# Tuning a nanobody against an M24 family metallopeptidase

The target is an M24 family metallopeptidase, possibly a single domain of the enzyme: MYDAVKHAQDAALARVKEGVSCKDVHNLVCDLFEDRGYETIRKGGKKGFLHSTGHGIGLNVHENPRVGDNDYVLKKGNVITIEPGLYEPGVGGVRLEDMVLVLKNGCENLTRFEKQLVLKPL

The starting binder is a nanobody (VHH): EVQLVESGGGLVQPGGSLRLSCAASGFTFSDYDMAWFRQAPGKEREFVAESMVIGLVGYGASVVGRFTMSRDDSKNTVYLQMNSLRAEDTAVYYCAAIREGGSLHFPDYWGQGTLVTVSS

Here is the predicted structure of the unmutated complex.
């Protein structure tokens, strides 16, 4: 479970740059999880990857993109999270979250908080 | 109208315990992940704990092992048991509700917050 989330996060981070749509990043993550036999939010079930890949954090409050199923095109200067996760009811879950600055040709990792969240059954 | 109402904050000595409650109304509680966040003066809001609808719970690294989140669907209420409190736990604590498939960092609803002060 952790290895799948780490792999998807690394792939998403490598895709992030100006001109890439939020949908492209999100679908990449969903495709990688589905290729490993996990369900994603595209199926609408209660296990697997159950949320958007990330969201925007900006000084300009008029735009705050979700890194999910939408056509927003990333721009240099956007600050976004990349936070894939996998969840299995009754077993556990994991989410890795990074915060990055979108650049013309890639991104810069800004994460200064604990990126890993482990979830367990109640 | 959606409401999230936190309670149980107060002044406590280091090493002490507090139990926070958040009563929810105005939405279908079983459709929402619930979370606790906190914000100390002059600092960014920090994730504390999340209880997912699917029965999983997770904690921020700074509180794991000391805080326990629980959820009572029959009362539309979540709780945060805070043990072994430290001065750095001083903050306003917020309850939040996140629709399934939503983002933890963009909850659909926030509470007003309850102040916890840990001071000798």
């Amino acid at each position: 479970m952790y290895d799948a989330v780490k792999h998807a996060q690394d792939a998403a981070l490598a895709r992030v740059k100006e001109g890439v749509s939020c949908k492209d990043v999100h679908n990449l993550v969903c495709d990688l999880f589905e290729d490993r036999g996990y369900e994603t939010i595209r199926k609408g079930g209660k296990k697997g990857f159950l949320h958007s890949t990330g969201h925007g954090i900006g000084l300009n409050v008029h735009e705050n993109p979700r890194v999910g199923d939408n056509d927003y095109v990333l721009k240099k200067g956007n600050v976004i999270t990349i936070e894939p996760g996998l969840y299995e009811p009754g077993v556990g879950g994991v989410r890795l979250e990074d915060m990055v600055l979108v650049l013309k040709n890639g991104c810069e990792n800004l994460t200064r908080f604990e990126k890993q969240l482990v979830l367990k059954p109640l | 109208e959606v409401q999230l109402v936190e309670s149980g904050g107060g002044l406590v000595q280091p090493g002490g315990s507090l139990r926070l409650s958040c009563a929810a109304s105005g939405f279908t509680f079983s459709d929402y992940d619930m979370a606790w966040f906190r914000q100390a003066p002059g600092k960014e809001r920090e994730f504390v704990a999340e209880s997912m609808v699917i029965g999983l719970v997770g904690y921020g690294a700074s509180v794991v092992g000391r805080f326990t989140m629980s959820r009572d669907d029959s009362k539309n209420t979540v709780y945060l048991q805070m043990n072994s409190l430290r001065a750095e736990d001083t903050a306003v604590y917020y309850c939040a509700a996140i629709r399934e498939g939503g983002s933890l960092h963009f909850p659909d609803y926030w509470g007003q917050g309850t102040l916890v002060t840990v001071s000798s």

Residues are numbered sequentially along each chain, without a special antibody scheme. Every structure here is computed, and every statement about binding comes from a prediction rather than a measurement.

The starting nanobody meets the target mainly through CDR2 and CDR3. In CDR2, M52, I54 and L56 lie against a largely nonpolar patch that includes the target's L50, Y87, P89 and L119. The backbones of binder G55 and V57 form hydrogen bonds with the target's C-terminal stretch, at L122 and K120 respectively. Nearby, framework residue F47 rests on target L117.

The other part of the site is more polar. Binder E50, in CDR2, forms a salt bridge with R95 on a target strand. In CDR3, H105 donates or accepts a hydrogen bond at target E97, while S103 and F106 lean on H55 in a target loop.

Each round mutates the running best and is compared with it. Mutations always refer to the binder.

## Round 1: G55E and Y59I

With G55E and Y59I in CDR2, predicted affinity decreases sharply. G55 has a backbone hydrogen bond to target L122, whereas Y59 only grazes target L117 and V118. The variant cannot be placed reliably on the target, so its contacts are unknown.

Glutamate brings bulk and charge to a position that had no side chain, which could disturb the backbone pairing. Losing the tyrosine might instead affect the loop's support. The starting design remains the running best.

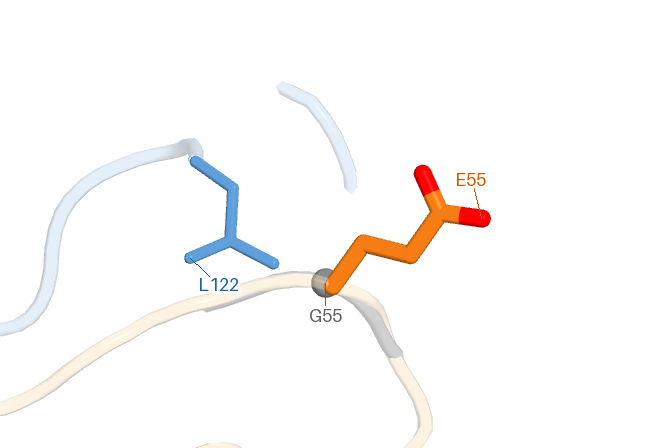
G55E laid onto the earlier design's pose beside target L122, with the old side chain in gray, the new one in orange and target residues in blue, as in all close-ups. Only one of the repeated predictions is pictured each time, with dashes for its possible hydrogen bonds; the discussion ignores those that don't recur across predictions.

## Round 2: G55A and F106N

Combining G55A in CDR2 with F106N in CDR3 leaves predicted affinity about the same. A55 preserves the backbone hydrogen bond to target L122, and N106 sits against target H55 as the phenylalanine did.

In this pairing, position 55 seems to have room for a methyl group, and position 106 can do without an aromatic ring. Neither mutation is carried forward.

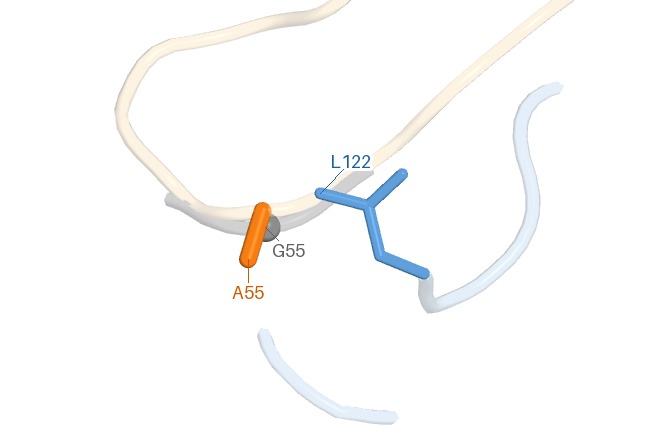
G55A next to target L122.

## Round 3: G101R and S103A

The CDR3 pair G101R and S103A is expected to enhance affinity. G101 makes only glancing contact with the target's L50, H51, S52 and R66, but R101 settles against L50 and H51. Meanwhile, A103 touches target H55 more lightly than the serine did.

Arginine's long side chain can cover surface that glycine leaves bare, which is a plausible source of the gain. Because the mutations arrive together, however, neither can be given the credit. Both enter the running best.

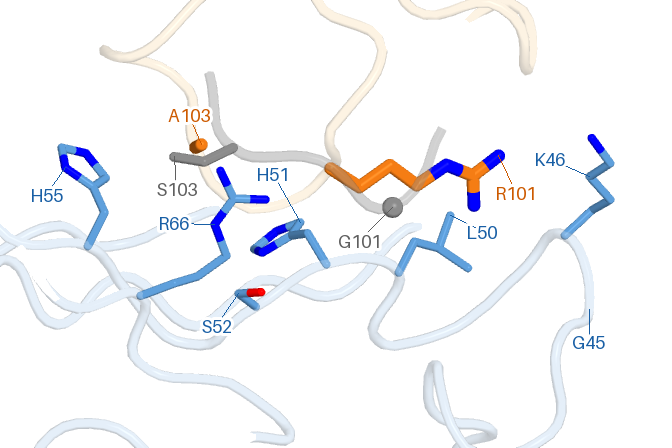
G101R and S103A with target residues including L50, H51, S52 and H55.

## Round 4: L56V

The CDR2 mutation L56V is predicted to bind far more weakly. L56 nestles among the target's Y87, G92, L119, K120 and P121, and with valine no dependable binding pose emerges.

Valine is still hydrophobic, but it is a carbon shorter and branches next to the backbone. Leucine's reach and shape probably both matter in this recess, and it stays in place.

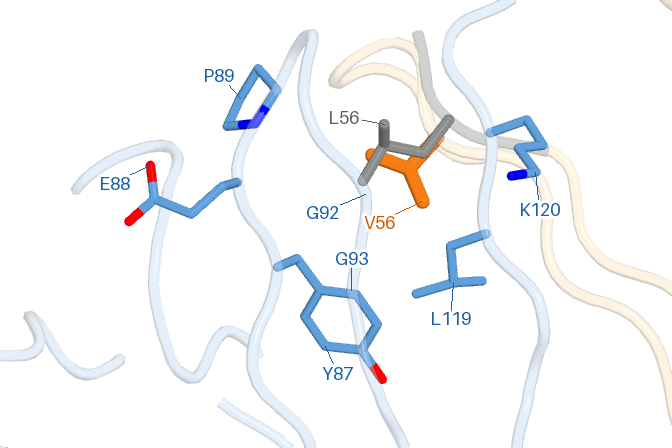
L56V among target residues including Y87, G92, L119 and K120.

## Round 5: L56F and V57A

A variant with L56F and V57A in CDR2 scores far below the running best in predicted binding. Before the change, L56 fills the space beside target Y87 and L119, while V57 bonds to the backbone of target K120 and rests on L122. Afterwards, the modelled placement is too uncertain to read.

A rigid phenyl ring may not fit where leucine does, and alanine offers less surface to L122. Either could contribute, and both mutations are dropped.

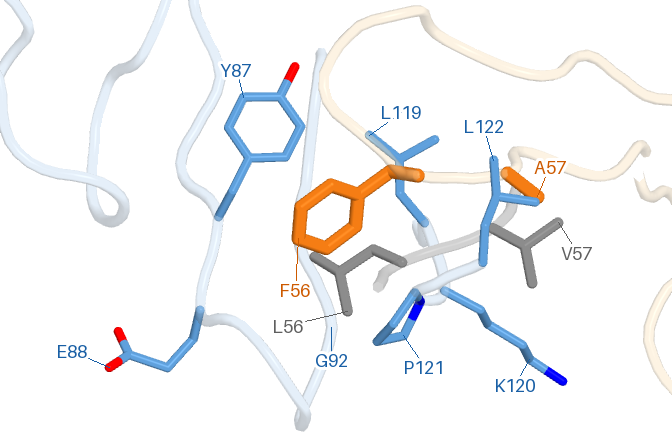
L56F and V57A near target Y87, L119, K120, P121 and L122.

## Round 6: H105L

H105L, in CDR3, leaves predicted affinity essentially unchanged. In the current running best, H105 lies against target H55 and no longer shows its original hydrogen bond to E97. L105 contacts both H55 and E97.

Leucine can cover this polar surface, but its side chain cannot form hydrogen bonds with it, which may be why the added contact brings no clear benefit. Histidine is retained.

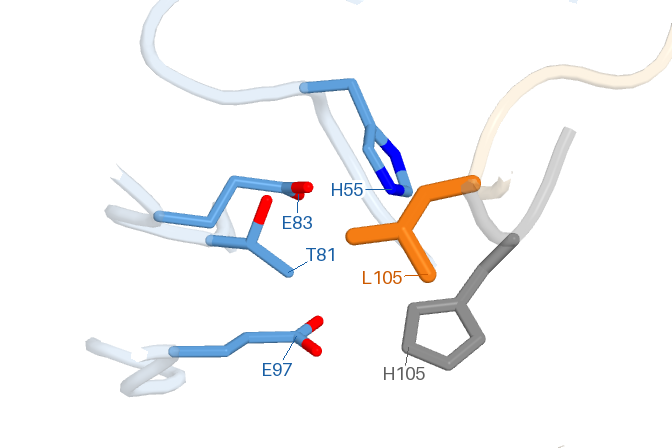
H105L with target H55, T81, E83 and E97.

## Round 7: L56I

With L56I in CDR2, predicted affinity decreases steeply. The leucine's fit against target Y87, G92 and L119 through P121 gives way to a complex that cannot be modelled with confidence.

Isoleucine has the same atoms as leucine and similar hydrophobicity, but it branches closer to the backbone, as valine does. The result suggests that this position depends on shape as well as nonpolar character. The mutation is discarded.

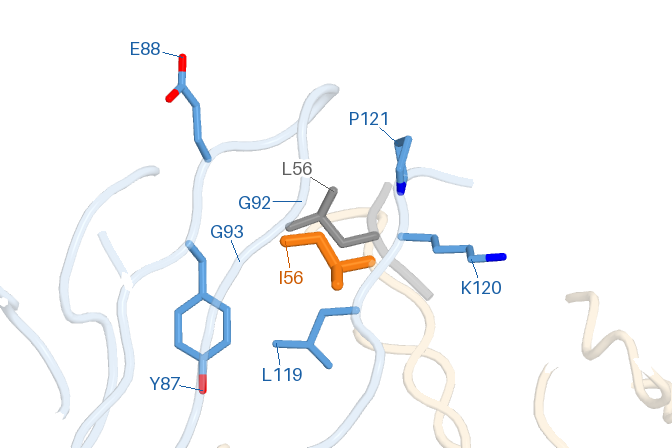
L56I surrounded by target residues including Y87, G92, L119 and P121.

## Round 8: L56Y and L104F

Together, L56Y in CDR2 and L104F in CDR3 are expected to reduce affinity greatly. L56 is closely held by the patch around target Y87, while L104 only brushes target R95. The double mutant has no trustworthy pose.

Given the other results at position 56, a bulky tyrosine there could be enough to account for the loss. That leaves little to conclude about phenylalanine at 104, and neither is kept.

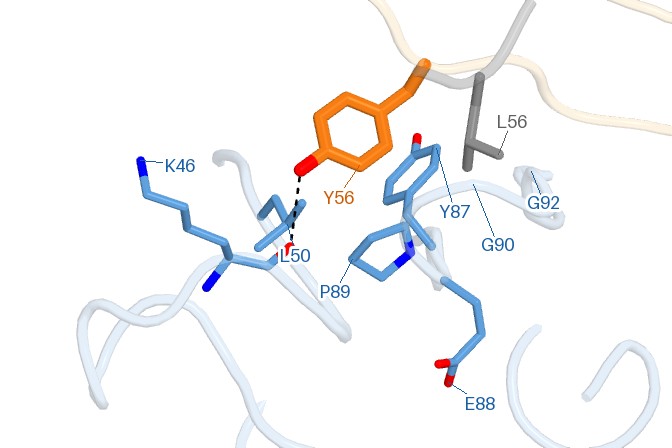
L56Y with target residues including L50, Y87, P89 and G92.

## Round 9: E50D and L104N

The variant carrying E50D in CDR2 and L104N in CDR3 is predicted to bind more weakly. D50 maintains the salt bridge to target R95, and N104 stays at the fringe of that arginine, as leucine did. Binder E100 even gains hydrogen bonding to target S52, including its backbone.

These contacts do not explain the decline. The shorter aspartate might hold the salt bridge in a poorer geometry, but its effect cannot be separated from that of N104. The running best is unchanged.

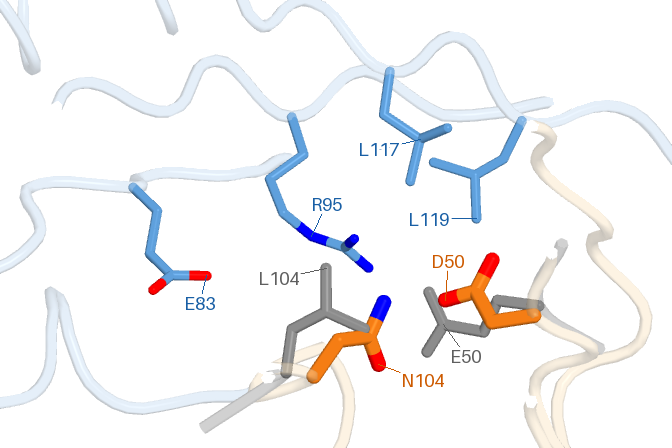
E50D and L104N near target E83, R95, L117 and L119.

## Round 10: I54R and L104I

Predicted affinity decreases markedly with I54R in CDR2 and L104I in CDR3. I54 lies on the rings of target Y87 and P89, and L104 has just a slight contact with target R95. No reliable arrangement is found for the variant.

Arginine replaces a compact hydrophobic group with a long, charged one, and the target's nearby K46 and K47 could repel it. L104I may also play a part. Both are set aside.

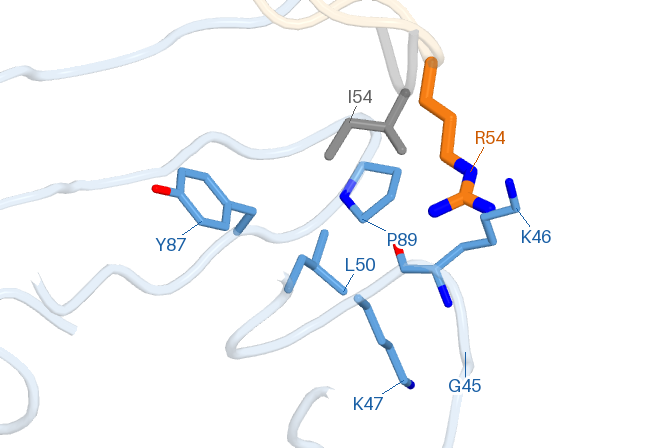
I54R laid onto the earlier design's pose, with target residues including K46, K47, Y87 and P89.

## Round 11: M52Y and L56V

Pairing M52Y with L56V in CDR2 gives a variant that scores well below the running best, a large predicted loss. M52 and L56 both press on target Y87 and L119, and once they are replaced the pose becomes uncertain.

L56V alone causes a large drop in round 4, so this round shows only that tyrosine at 52 does not rescue it. Neither mutation is adopted.

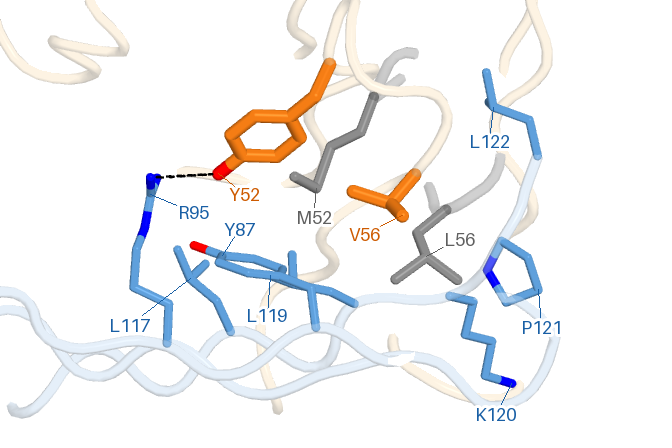
L56V and M52Y with target residues including Y87, R95 and L119.

## Round 12: I54K and F106Y

With I54K in CDR2 and F106Y in CDR3, the nanobody is predicted to bind much more weakly. The running best has I54 against target Y87 and P89, and F106 against target H55. The variant's contacts cannot be assigned with confidence.

As in round 10, a positive charge replaces a nonpolar contact at 54, which suggests a shared cause. Both rounds include a second mutation, though, and here the added hydroxyl at 106 could also interfere. The pair is not carried forward.

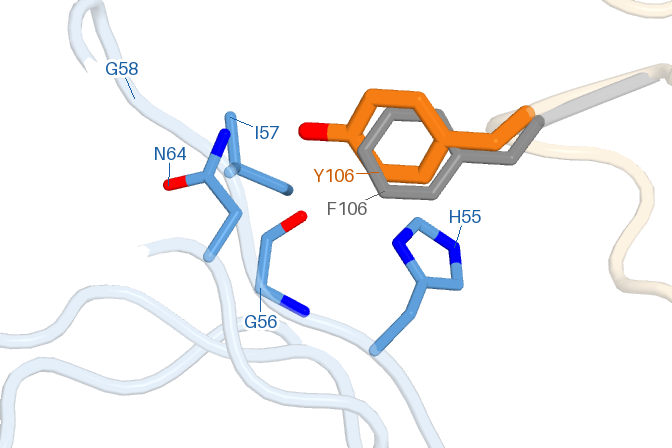
F106Y laid onto the earlier design's pose, near target H55, G56, I57, G58 and N64.

## Round 13: L56D

L56D, in CDR2, is expected to reduce affinity severely. Leucine's contacts around target Y87, L119 and P121 are replaced by no well-defined interface.

Aspartate branches at the same carbon as leucine, but it is charged and costly to remove from water. Taken with the valine and isoleucine results, this suggests the recess needs leucine's shape and hydrophobicity together. L56 stays.

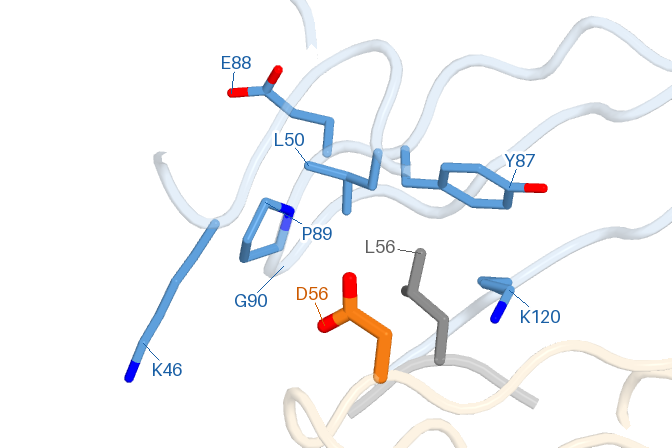
L56D with target residues including L50, Y87, P89 and K120.

## Round 14: L104P

With L104P in CDR3, predicted affinity increases. Where leucine only skims target R95, proline fits against H51, E83 and R95. Other contacts appear as well: binder G102 forms a backbone-to-backbone hydrogen bond with target S52, and binder I54 now reaches target K46 and L50.

Proline's ring restricts the backbone, so it may hold CDR3 in a shape that sits closer to the target. The new contacts beyond the mutated residue fit that interpretation. L104P joins the running best.

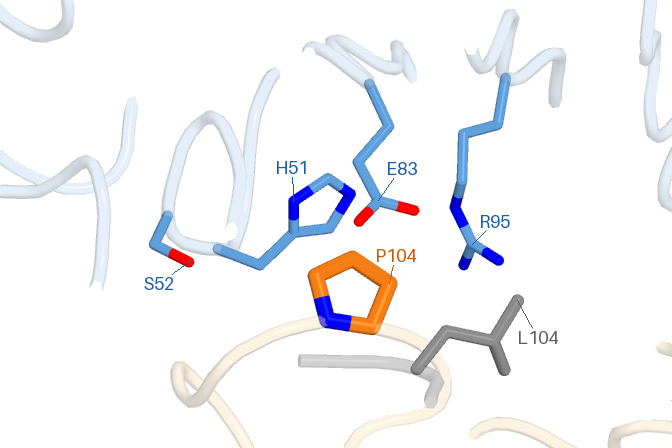
L104P with target H51, S52, E83 and R95.

## Round 15: G55I and P104K

G55I in CDR2 together with P104K in CDR3 is predicted to bind far more weakly. G55 supplies the backbone link to target L122, and P104 sits against target H51, E83 and R95. The variant yields no convincing pose.

Isoleucine may be too large for a position where only glycine and alanine have been accommodated. Lysine removes proline's constraint and puts a positive charge near R95, although E83 could partly offset it. The two effects cannot be told apart, and both mutations are dropped.

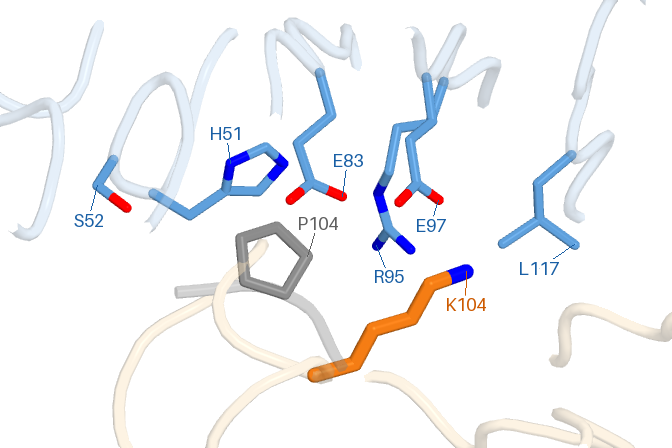
P104K laid onto the earlier design's pose, with target residues including H51, E83 and R95.

## Round 16: H105Y

The CDR3 mutation H105Y is expected to enhance affinity. In the proline-containing running best, H105 forms a hydrogen bond with target R95. Y105 keeps a hydrogen bond to that residue and also lies against R95 and E97.

Tyrosine appears to combine polar bonding with a broader contact surface. Leucine offers only surface in round 6 and gives no predicted gain, although that test precedes L104P. H105Y is carried forward.

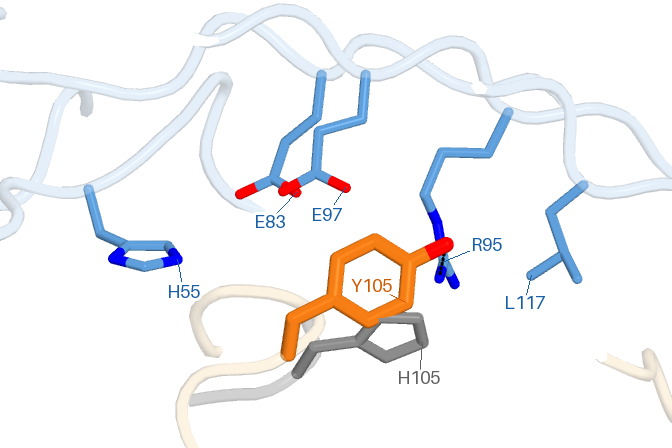
H105Y with target residues including H55, R95 and E97.

## Round 17: M52E and Y105D

Introducing M52E in CDR2 and Y105D in CDR3 makes predicted affinity decrease heavily. M52 contacts target Y87 and L119, while Y105 engages target R95 and E97. With both replaced, the binder's position is unresolved.

Glutamate at 52 puts a charge against a nonpolar patch. Aspartate at 105 could attract R95, but it gives up the ring and sits near the target's acidic E83 and E97. Either mutation could be responsible, and neither is retained.

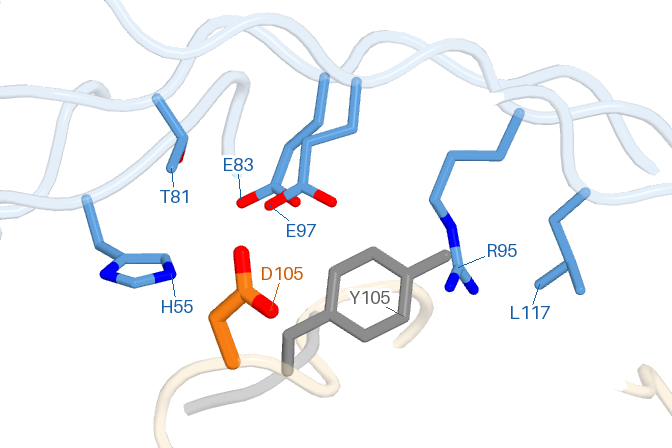
Y105D laid onto the earlier design's pose, near target residues including H55, E83, R95 and E97.

## The final design

The best design overall comes from round 16 and carries G101R, S103A, L104P and H105Y. It is predicted to bind far more tightly than the starting nanobody, and its interface is modelled with confidence.

Its sequence is: EVQLVESGGGLVQPGGSLRLSCAASGFTFSDYDMAWFRQAPGKEREFVAESMVIGLVGYGASVVGRFTMSRDDSKNTVYLQMNSLRAEDTAVYYCAAIRERGAPYFPDYWGQGTLVTVSS

All the retained mutations lie in CDR3. In the final model, R101 has shifted to lie against target I41 and G44, forming hydrogen bonds with the backbone of G44 and G45. Binder E100 makes a salt bridge with target K46, A103 rests on target H55, and the backbone of P104 also bonds to H55.

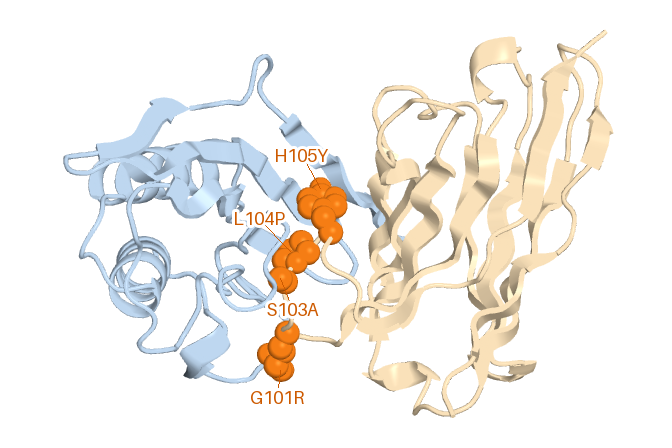
The whole final complex, with the target in pale blue, the binder in pale orange and the side chains that differ from the start as orange spheres.

## What this target wants from a binder

The predictions favor keeping the hydrophobic CDR2 anchor against target Y87 and L119. Leucine at binder position 56 is the clearest requirement, since valine, isoleucine and aspartate each cause a large predicted loss on their own, and variants with aromatic residues there also fare badly.

Around it, they favor nonpolar M52 and I54, glycine or alanine at 55, and the backbone pairing of residues 55 and 57 with the target's C-terminal stretch. E50 is the safer partner for target R95. Charges at 52 and 54 and large side chains at 55 look best avoided, though that evidence comes only from paired mutations.

In CDR3, the predictions favor a rigid proline at 104 against target H51, E83 and R95, and a tyrosine at 105 that both covers and hydrogen-bonds to the surface around R95 and E97. They also favor arginine at 101, reaching the target's G44 and G45 backbone, in combination with a small alanine at 103 beside target H55.